# Fitting a minibinder to an Htaa domain

The surface this binder covers, on a bacterial Htaa domain-containing protein, is built mostly from helices and neighbouring loops. Aromatic rings and other nonpolar side chains lie among hydroxyl groups and charged residues, offering both packing surfaces and polar partners.

The target sequence is: MTAGVGPCALPRVGLTWGIKRSFIRYIATLPDGRHAMSEGAHLGETSYFTFPPVPSPDAPQVVRFGGDVRLGGHGGMLDILIAEPWVEMTGSGPILSVVDPTGWPDRSRRIPLAELHLREAEHGLTERRYAATLTGAGAVIFDDHYPPGTELDTLVIE

The starting minibinder, 87 residues long, is: GYKLHFPKSDDDPVSLAKHFLLKFLRDSKEYLRENGKSDGGIKFPEDSEYSGNEPLEVEMSQEAFDALPKQSQQVFLDITSFLLASQ

Folding the sequences together gives this model.
Amino acid sequence: MTAGVGPCALPRVGLTWGIKRSFIRYIATLPDGRHAMSEGAHLGETSYFTFPPVPSPDAPQVVRFGGDVRLGGHGGMLDILIAEPWVEMTGSGPILSVVDPTGWPDRSRRIPLAELHLREAEHGLTERRYAATLTGAGAVIFDDHYPPGTELDTLVIE
Amino acid sequence: GYKLHFPKSDDDPVSLAKHFLLKFLRDSKEYLRENGKSDGGIKFPEDSEYSGNEPLEVEMSQEAFDALPKQSQQVFLDITSFLLASQ
Repeated sequence: MTAGVGPCALPRVGLTWGIKRSFIRYIATLPDGRHAMSEGAHLGETSYFTFPPVPSPDAPQVVRFGGDVRLGGHGGMLDILIAEPWVEMTGSGPILSVVDPTGWPDRSRRIPLAELHLREAEHGLTERRYAATLTGAGAVIFDDHYPPGTELDTLVIE
Repeated sequence: GYKLHFPKSDDDPVSLAKHFLLKFLRDSKEYLRENGKSDGGIKFPEDSEYSGNEPLEVEMSQEAFDALPKQSQQVFLDITSFLLASQ
């Protein structure tokens, strides 16, 4: 029996995130639309993805999640990878970073996908919620289908 | 062939589909050129500033359509069917 629970900062569930609801809904309309989850990412009872927490005891400014989500359609013309999302506290505010898909399957390089804004003002819940807006580097991940500044789904960390 | 007009729309999935259609048409013209085929039957606005909300007019001649791989033909039909059903 271990002496206790994990680190106080470690989320108990992970990161729950729909990425962008309208984009996911579009993929669901495609005859060959698909999504695949790996490395512990999964789809809950709703249409939201959950990325499992990963301990980062030596990096308190970073909250790490594992898991990969791949979205596909249009005979391969749509091919989007979101892997290992991290919430990083930077000097200019929190960001969401992901593995740089251009180096895949190399996981060592990251890009800032979105700028985050904490919305934890809601009463009664212990979860953290971040509003997210797409960065210029993040727009490349979506093959420039959305411009920088596009609002993405809210992140829920619990 | 196909001569299609898609009206102005503020719906995000419609804008996304228009962008996919334009990317598909650009790729299709390149495919035809690389395979020694005429690409003049594929017409679309080449404005790099296209927003997706604006009206969109595209053409795909029957000759051009028939010269594409079957999978590409299906992608074209899938995207345009979505856009037509969204009007």

At the outset, the binder's first helix lies across target residues including S22, F23, Y26, M77, H145 and Y146, while its third helix meets Y26, T29, P31 and H74. All structures and binding outcomes described here are computed predictions rather than measurements. Each candidate is made from the best design so far, the incumbent, and compared with it.

## 1. L16W

With L16W, in the first helix, the modelled interaction gets far stronger. Leucine rests against the target's F23, Y26 and H145. Tryptophan keeps these partners, reaches F142 and Y146, and forms a hydrogen bond with Y146. Its broad ring and polar NH appear well matched to this aromatic cluster.

Nearby, binder S15 and H19 gain hydrogen bonds to target H145 and D143, respectively, and H19 settles against H145 as binder F20 loses touch with it. This candidate becomes the incumbent.

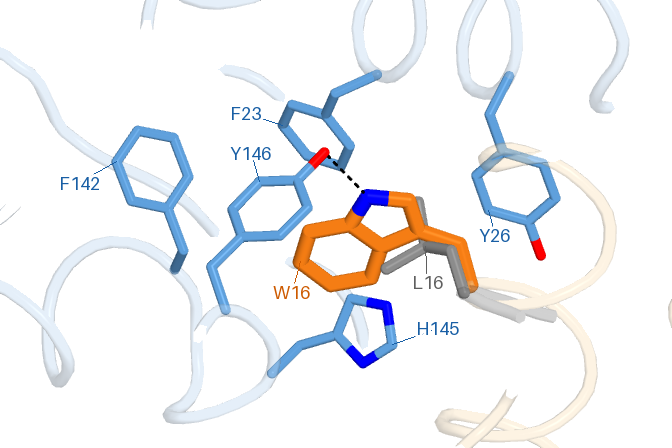
L16W, with the old side chain in gray, the new one in orange, and target residues F23, Y26, F142, H145 and Y146 in blue. Only one of the repeated predictions is pictured each time, with dashes for its possible hydrogen bonds; only those that persist from model to model count as bonds in the text.

## 2. I79V

The third-helix mutation I79V ranks far worse. Isoleucine lies against target H74, whereas the valine candidate cannot be placed reliably on the target. The missing methylene may be needed to reach the histidine ring, though no dependable structure confirms this.

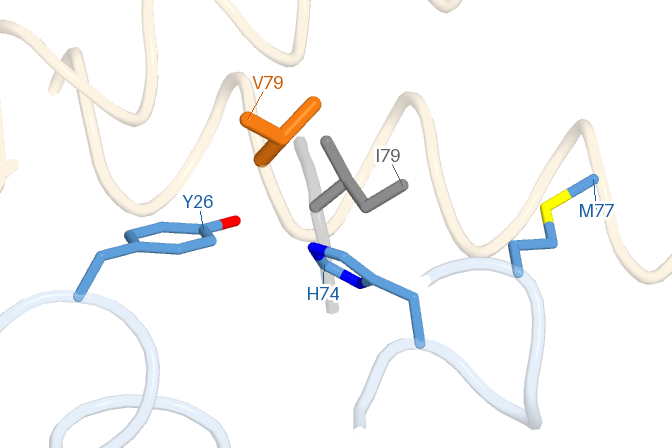
I79V beside target residues Y26, H74 and M77.

## 3. D12Y

D12Y, in the first helix, makes the modelled interaction much weaker. Aspartate nestles against target S22 and Y146 and hydrogen-bonds to both. The tyrosine candidate yields no trustworthy arrangement, plausibly because a bulky ring cannot replace a compact carboxylate between these polar partners.

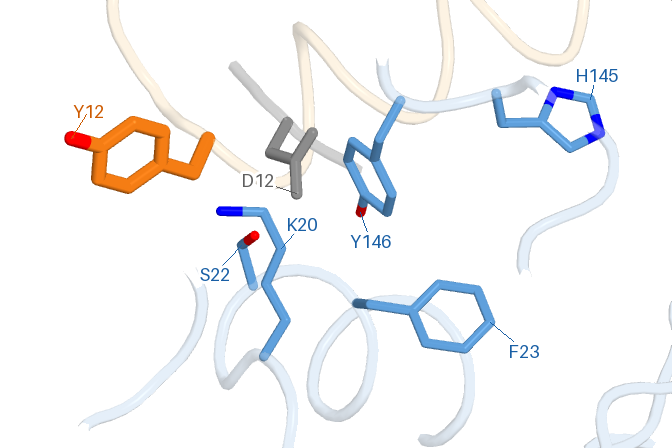
D12Y with target residues K20, S22, F23, H145 and Y146.

## 4. P13T

The candidate carrying P13T ranks about level with the incumbent. At this first-helix position, proline and threonine both lean on target Y26, suggesting that the contact does not depend on proline's ring. The mutation is not kept.

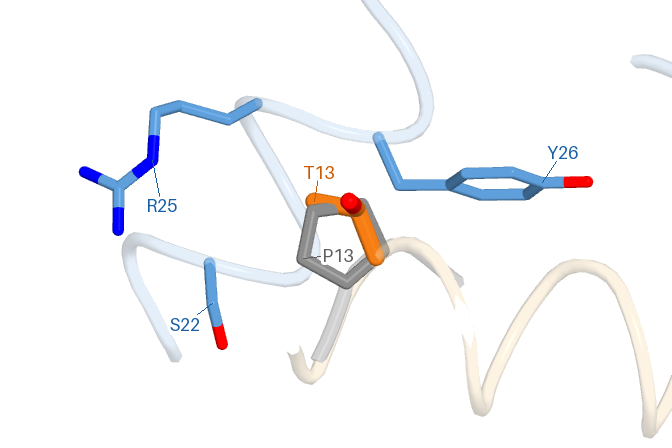
P13T near target residues S22, R25 and Y26.

## 5. F20W

F20W strengthens the modelled interaction. From the first helix, phenylalanine contacts the target's Y26, H74, M77 and L78. Tryptophan preserves that set and extends to D143, so the larger ring probably fills the site more completely. F20W joins L16W in the incumbent.

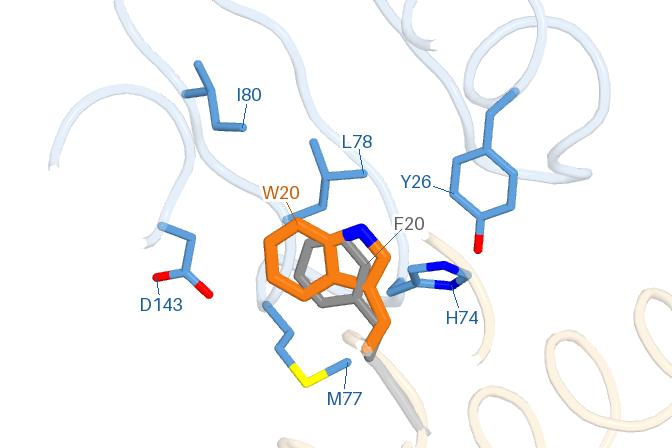
F20W among target residues Y26, H74, M77, L78, I80 and D143.

## 6. D12E

D12E ranks worse and is set aside. Glutamate retains aspartate's charge, along with its packing and hydrogen bonds to target S22 and Y146, while binder F82 loses contact with target T29. The local contacts do not explain the decline, although accommodating a longer side chain may shift the binder.

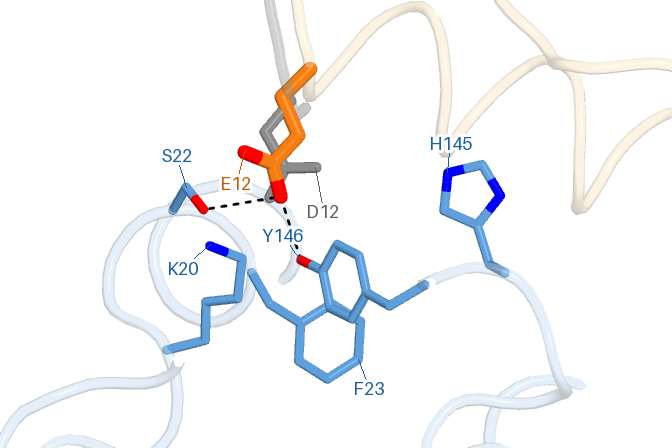
D12E with target residues K20, S22, F23, H145 and Y146.

## 7. W16Y/K23Q

Under W16Y/K23Q, both in the first helix, the modelled interaction becomes far weaker. In the incumbent, W16 occupies the target's aromatic cluster, and K23 lies along target M77 and forms a salt bridge with D143. Tyrosine offers less ring surface and glutamine has no charge. Either loss could matter, but the mutations come together and the resulting complex is too uncertain to interpret.

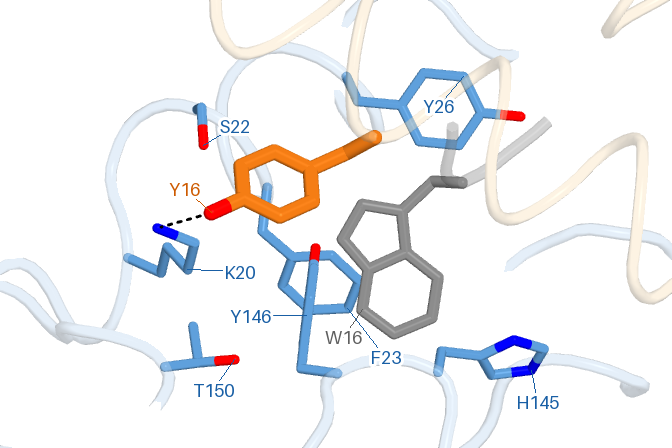
W16Y amid target residues including F23, Y26, H145 and Y146.

## 8. F82L

F82L, in the third helix, leaves the ranking essentially unchanged. Phenylalanine sits against target Y26 and T29, whereas leucine only grazes these, L30 and H74. A close approach between the negative charges of binder D78 and target D32 also disappears. Either the ring contributes little or reduced repulsion offsets its loss. F82 stays.

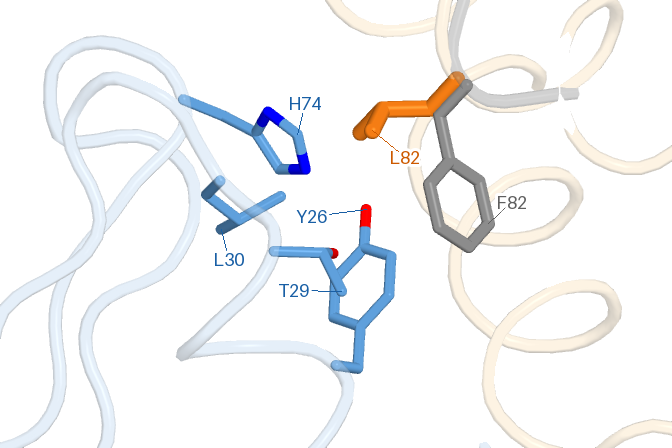
F82L beside target residues Y26, T29, L30 and H74.

## 9. V75Y

With V75Y, also in the third helix, the candidate ranks far worse. Tyrosine keeps valine's contact with target H74 and even adds a hydrogen bond to it. However, binder H19 loses its packing against target D143, and binder D78 parts from target P31 and D32. The large ring may displace the binder at a cost that the new bond cannot repay.

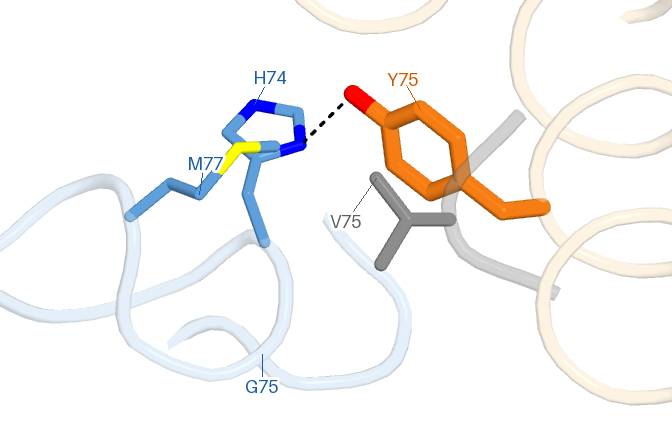
V75Y next to target residues H74, G75 and M77.

## 10. F82W

F82W makes no appreciable difference to the modelled interaction. Tryptophan still rests on target Y26 and exchanges packing against T29 for a hydrogen bond, while binder D78 again loses its proximity to target D32. Since smaller and larger replacements both rank like phenylalanine, this position seems tolerant. The incumbent stands.

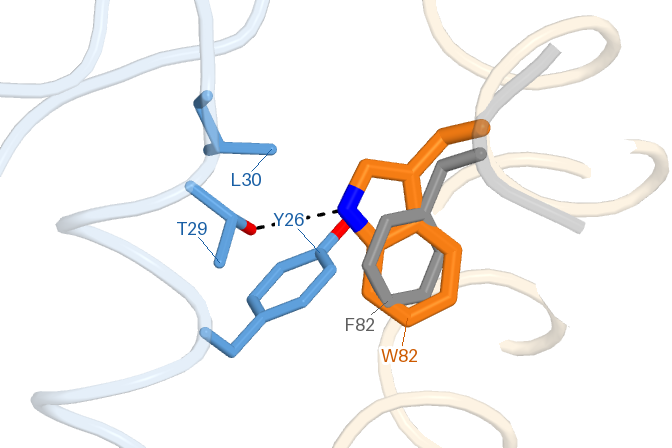
F82W beside target residues Y26, T29 and L30.

## 11. K23I

The modelled interaction weakens sharply with K23I. Lysine offers a flexible hydrocarbon stem to target M77 and a positive tip to D143. Isoleucine is branched and uncharged, so it cannot form that salt bridge. This is a likely cause, although the prediction settles on no reliable placement.

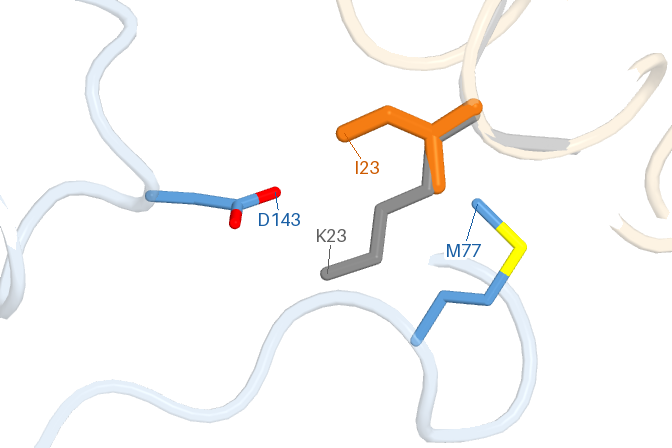
K23I with target residues M77 and D143.

## 12. D12L/W20Y

The pair D12L/W20Y ranks far worse. Leucine removes the carboxylate that bonds to target S22 and Y146, and tyrosine shrinks the ring that spans target Y26, H74, M77, L78 and D143. No credible complex emerges. The earlier replacements of D12 make D12L a suspect, but the effect of W20Y cannot be separated from it.

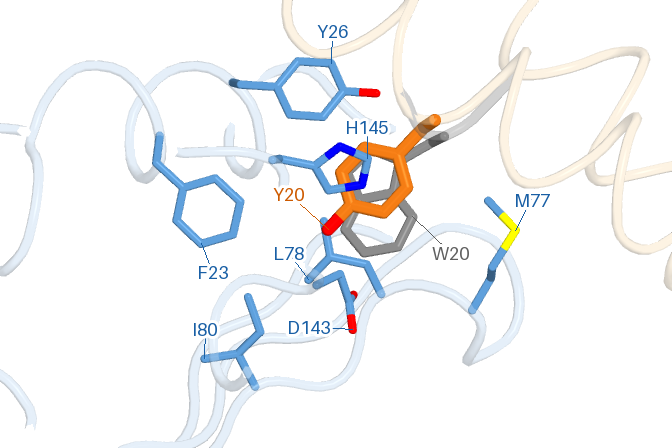
W20Y among target residues including Y26, M77, L78 and D143.

## 13. P13M/D27N

P13M/D27N, both in the first helix, gives a stronger modelled interaction. Methionine touches target R25 and Y26, as proline does in the incumbent, and residue 27 merely brushes target M77 before and after. The contacts therefore leave the gain unexplained. A more adaptable side chain at 13 or the removal of negative charge at 27 might help, but neither mutation can be credited alone. Both are carried forward.

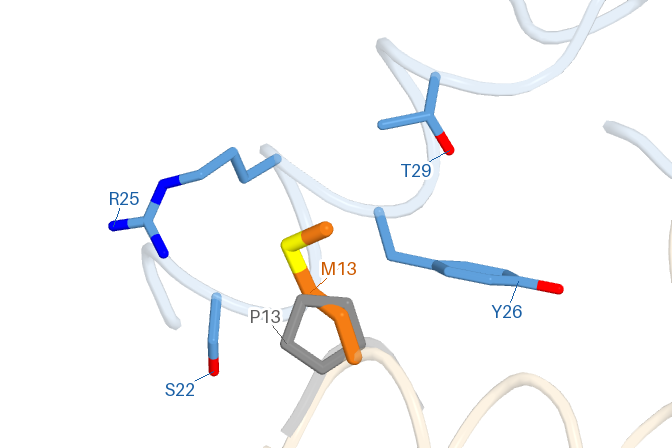
P13M near target residues S22, R25, Y26 and T29.

## 14. Q71E

After Q71E, in the third helix, the ranking is much the same. Glutamine only skims target G75, and glutamate has no persistent partner, so the position appears peripheral. Q71 is retained.

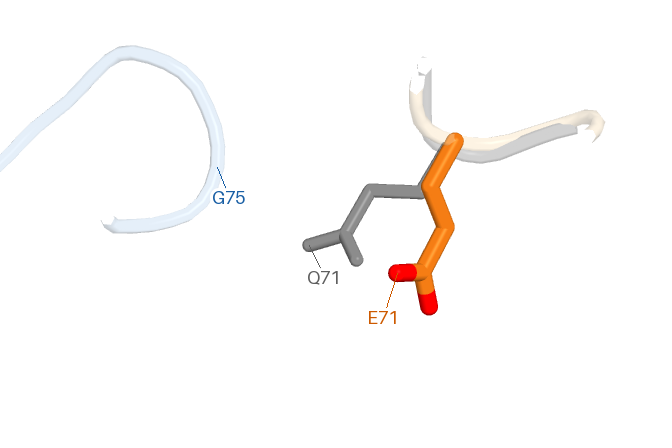
Q71E near target residue G75.

## 15. P7E/M13E

The modelled interaction holds roughly steady with P7E/M13E. Binder residue 7, in a loop, makes no lasting contact with the target in either form. Glutamate at 13 keeps methionine's packing against target R25 and Y26 and adds a salt bridge to R25. The cost of drawing the charges out of water may cancel that benefit, or P7E may mask it. Neither mutation is adopted.

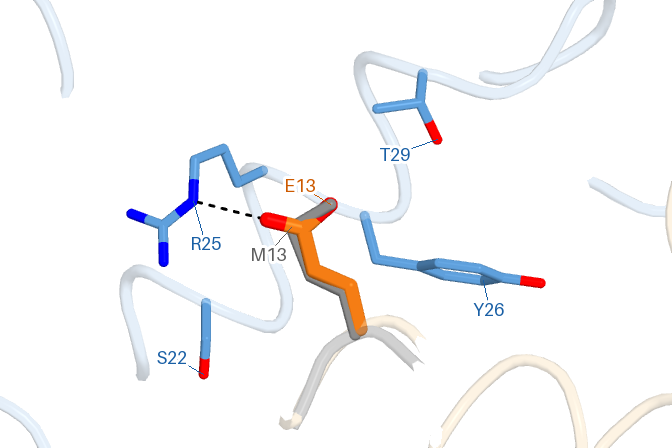
M13E near target residues S22, R25, Y26 and T29.

## 16. V75S

V75S ranks worse than the incumbent. Valine presses against target H74, which the smaller, polar serine hardly reaches. Taken with the tyrosine result, this suggests that the site suits a nonpolar side chain of moderate size.

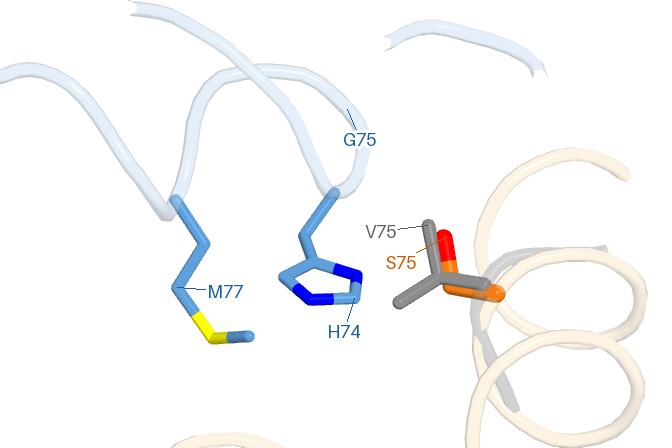
V75S next to target residues H74, G75 and M77.

## 17. K23L

K23L produces a far weaker modelled interaction. Leucine maintains lysine's contact with target M77 but loses both the packing and the salt bridge with D143. As with isoleucine, hydrocarbon alone seems unable to replace a long side chain ending in a positive charge.

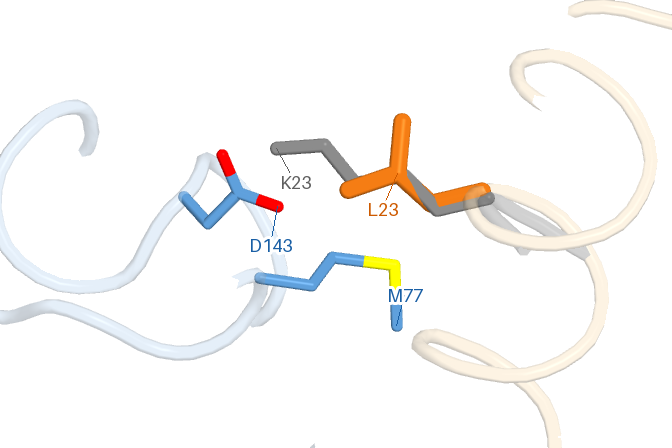
K23L with target residues M77 and D143.

## The final design and what the target asks for

The best design is candidate 13, which carries P13M/L16W/F20W/D27N. It ranks far better than the start, and its interface is predicted with confidence.

Its sequence is: GYKLHFPKSDDDMVSWAKHWLLKFLRNSKEYLRENGKSDGGIKFPEDSEYSGNEPLEVEMSQEAFDALPKQSQQVFLDITSFLLASQ

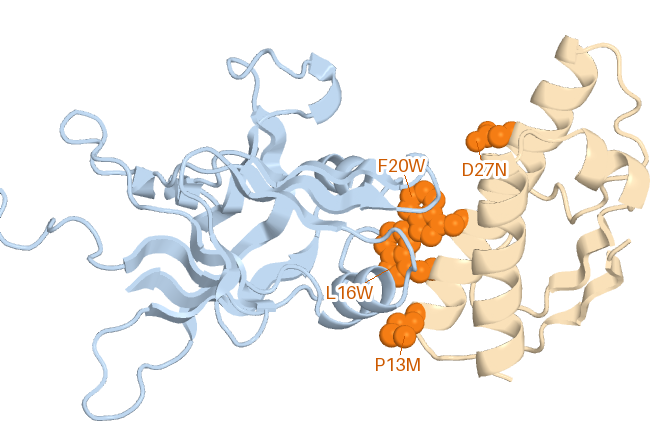
The final complex, with the target in pale blue, the binder in pale orange, and side chains that differ from the start as orange spheres.

The predictions favor a first helix with tryptophans at binder positions 16 and 20, one in the target's cluster of F23, Y26, F142, H145 and Y146, the other reaching across Y26, H74, M77 and L78. Around them, they favor a short aspartate at 12 for target S22 and Y146, and a lysine at 23 for target D143, which binder H19 also engages. On the third helix, valine at 75 and isoleucine at 79 are the preferred partners for target H74 among those tried.

Methionine at 13 and asparagine at 27 are favored as a pair, although position 13 tolerates other residues, as do 71 and 82. The changes to avoid are lengthening or enlarging residue 12, making 23 nonpolar, shortening 79, and putting either a bulky ring or a small polar group at 75. An added hydrogen bond or salt bridge does not by itself ensure stronger predicted binding. The most clearly attributable gains come from larger aromatic side chains that keep their existing partners while reaching new ones.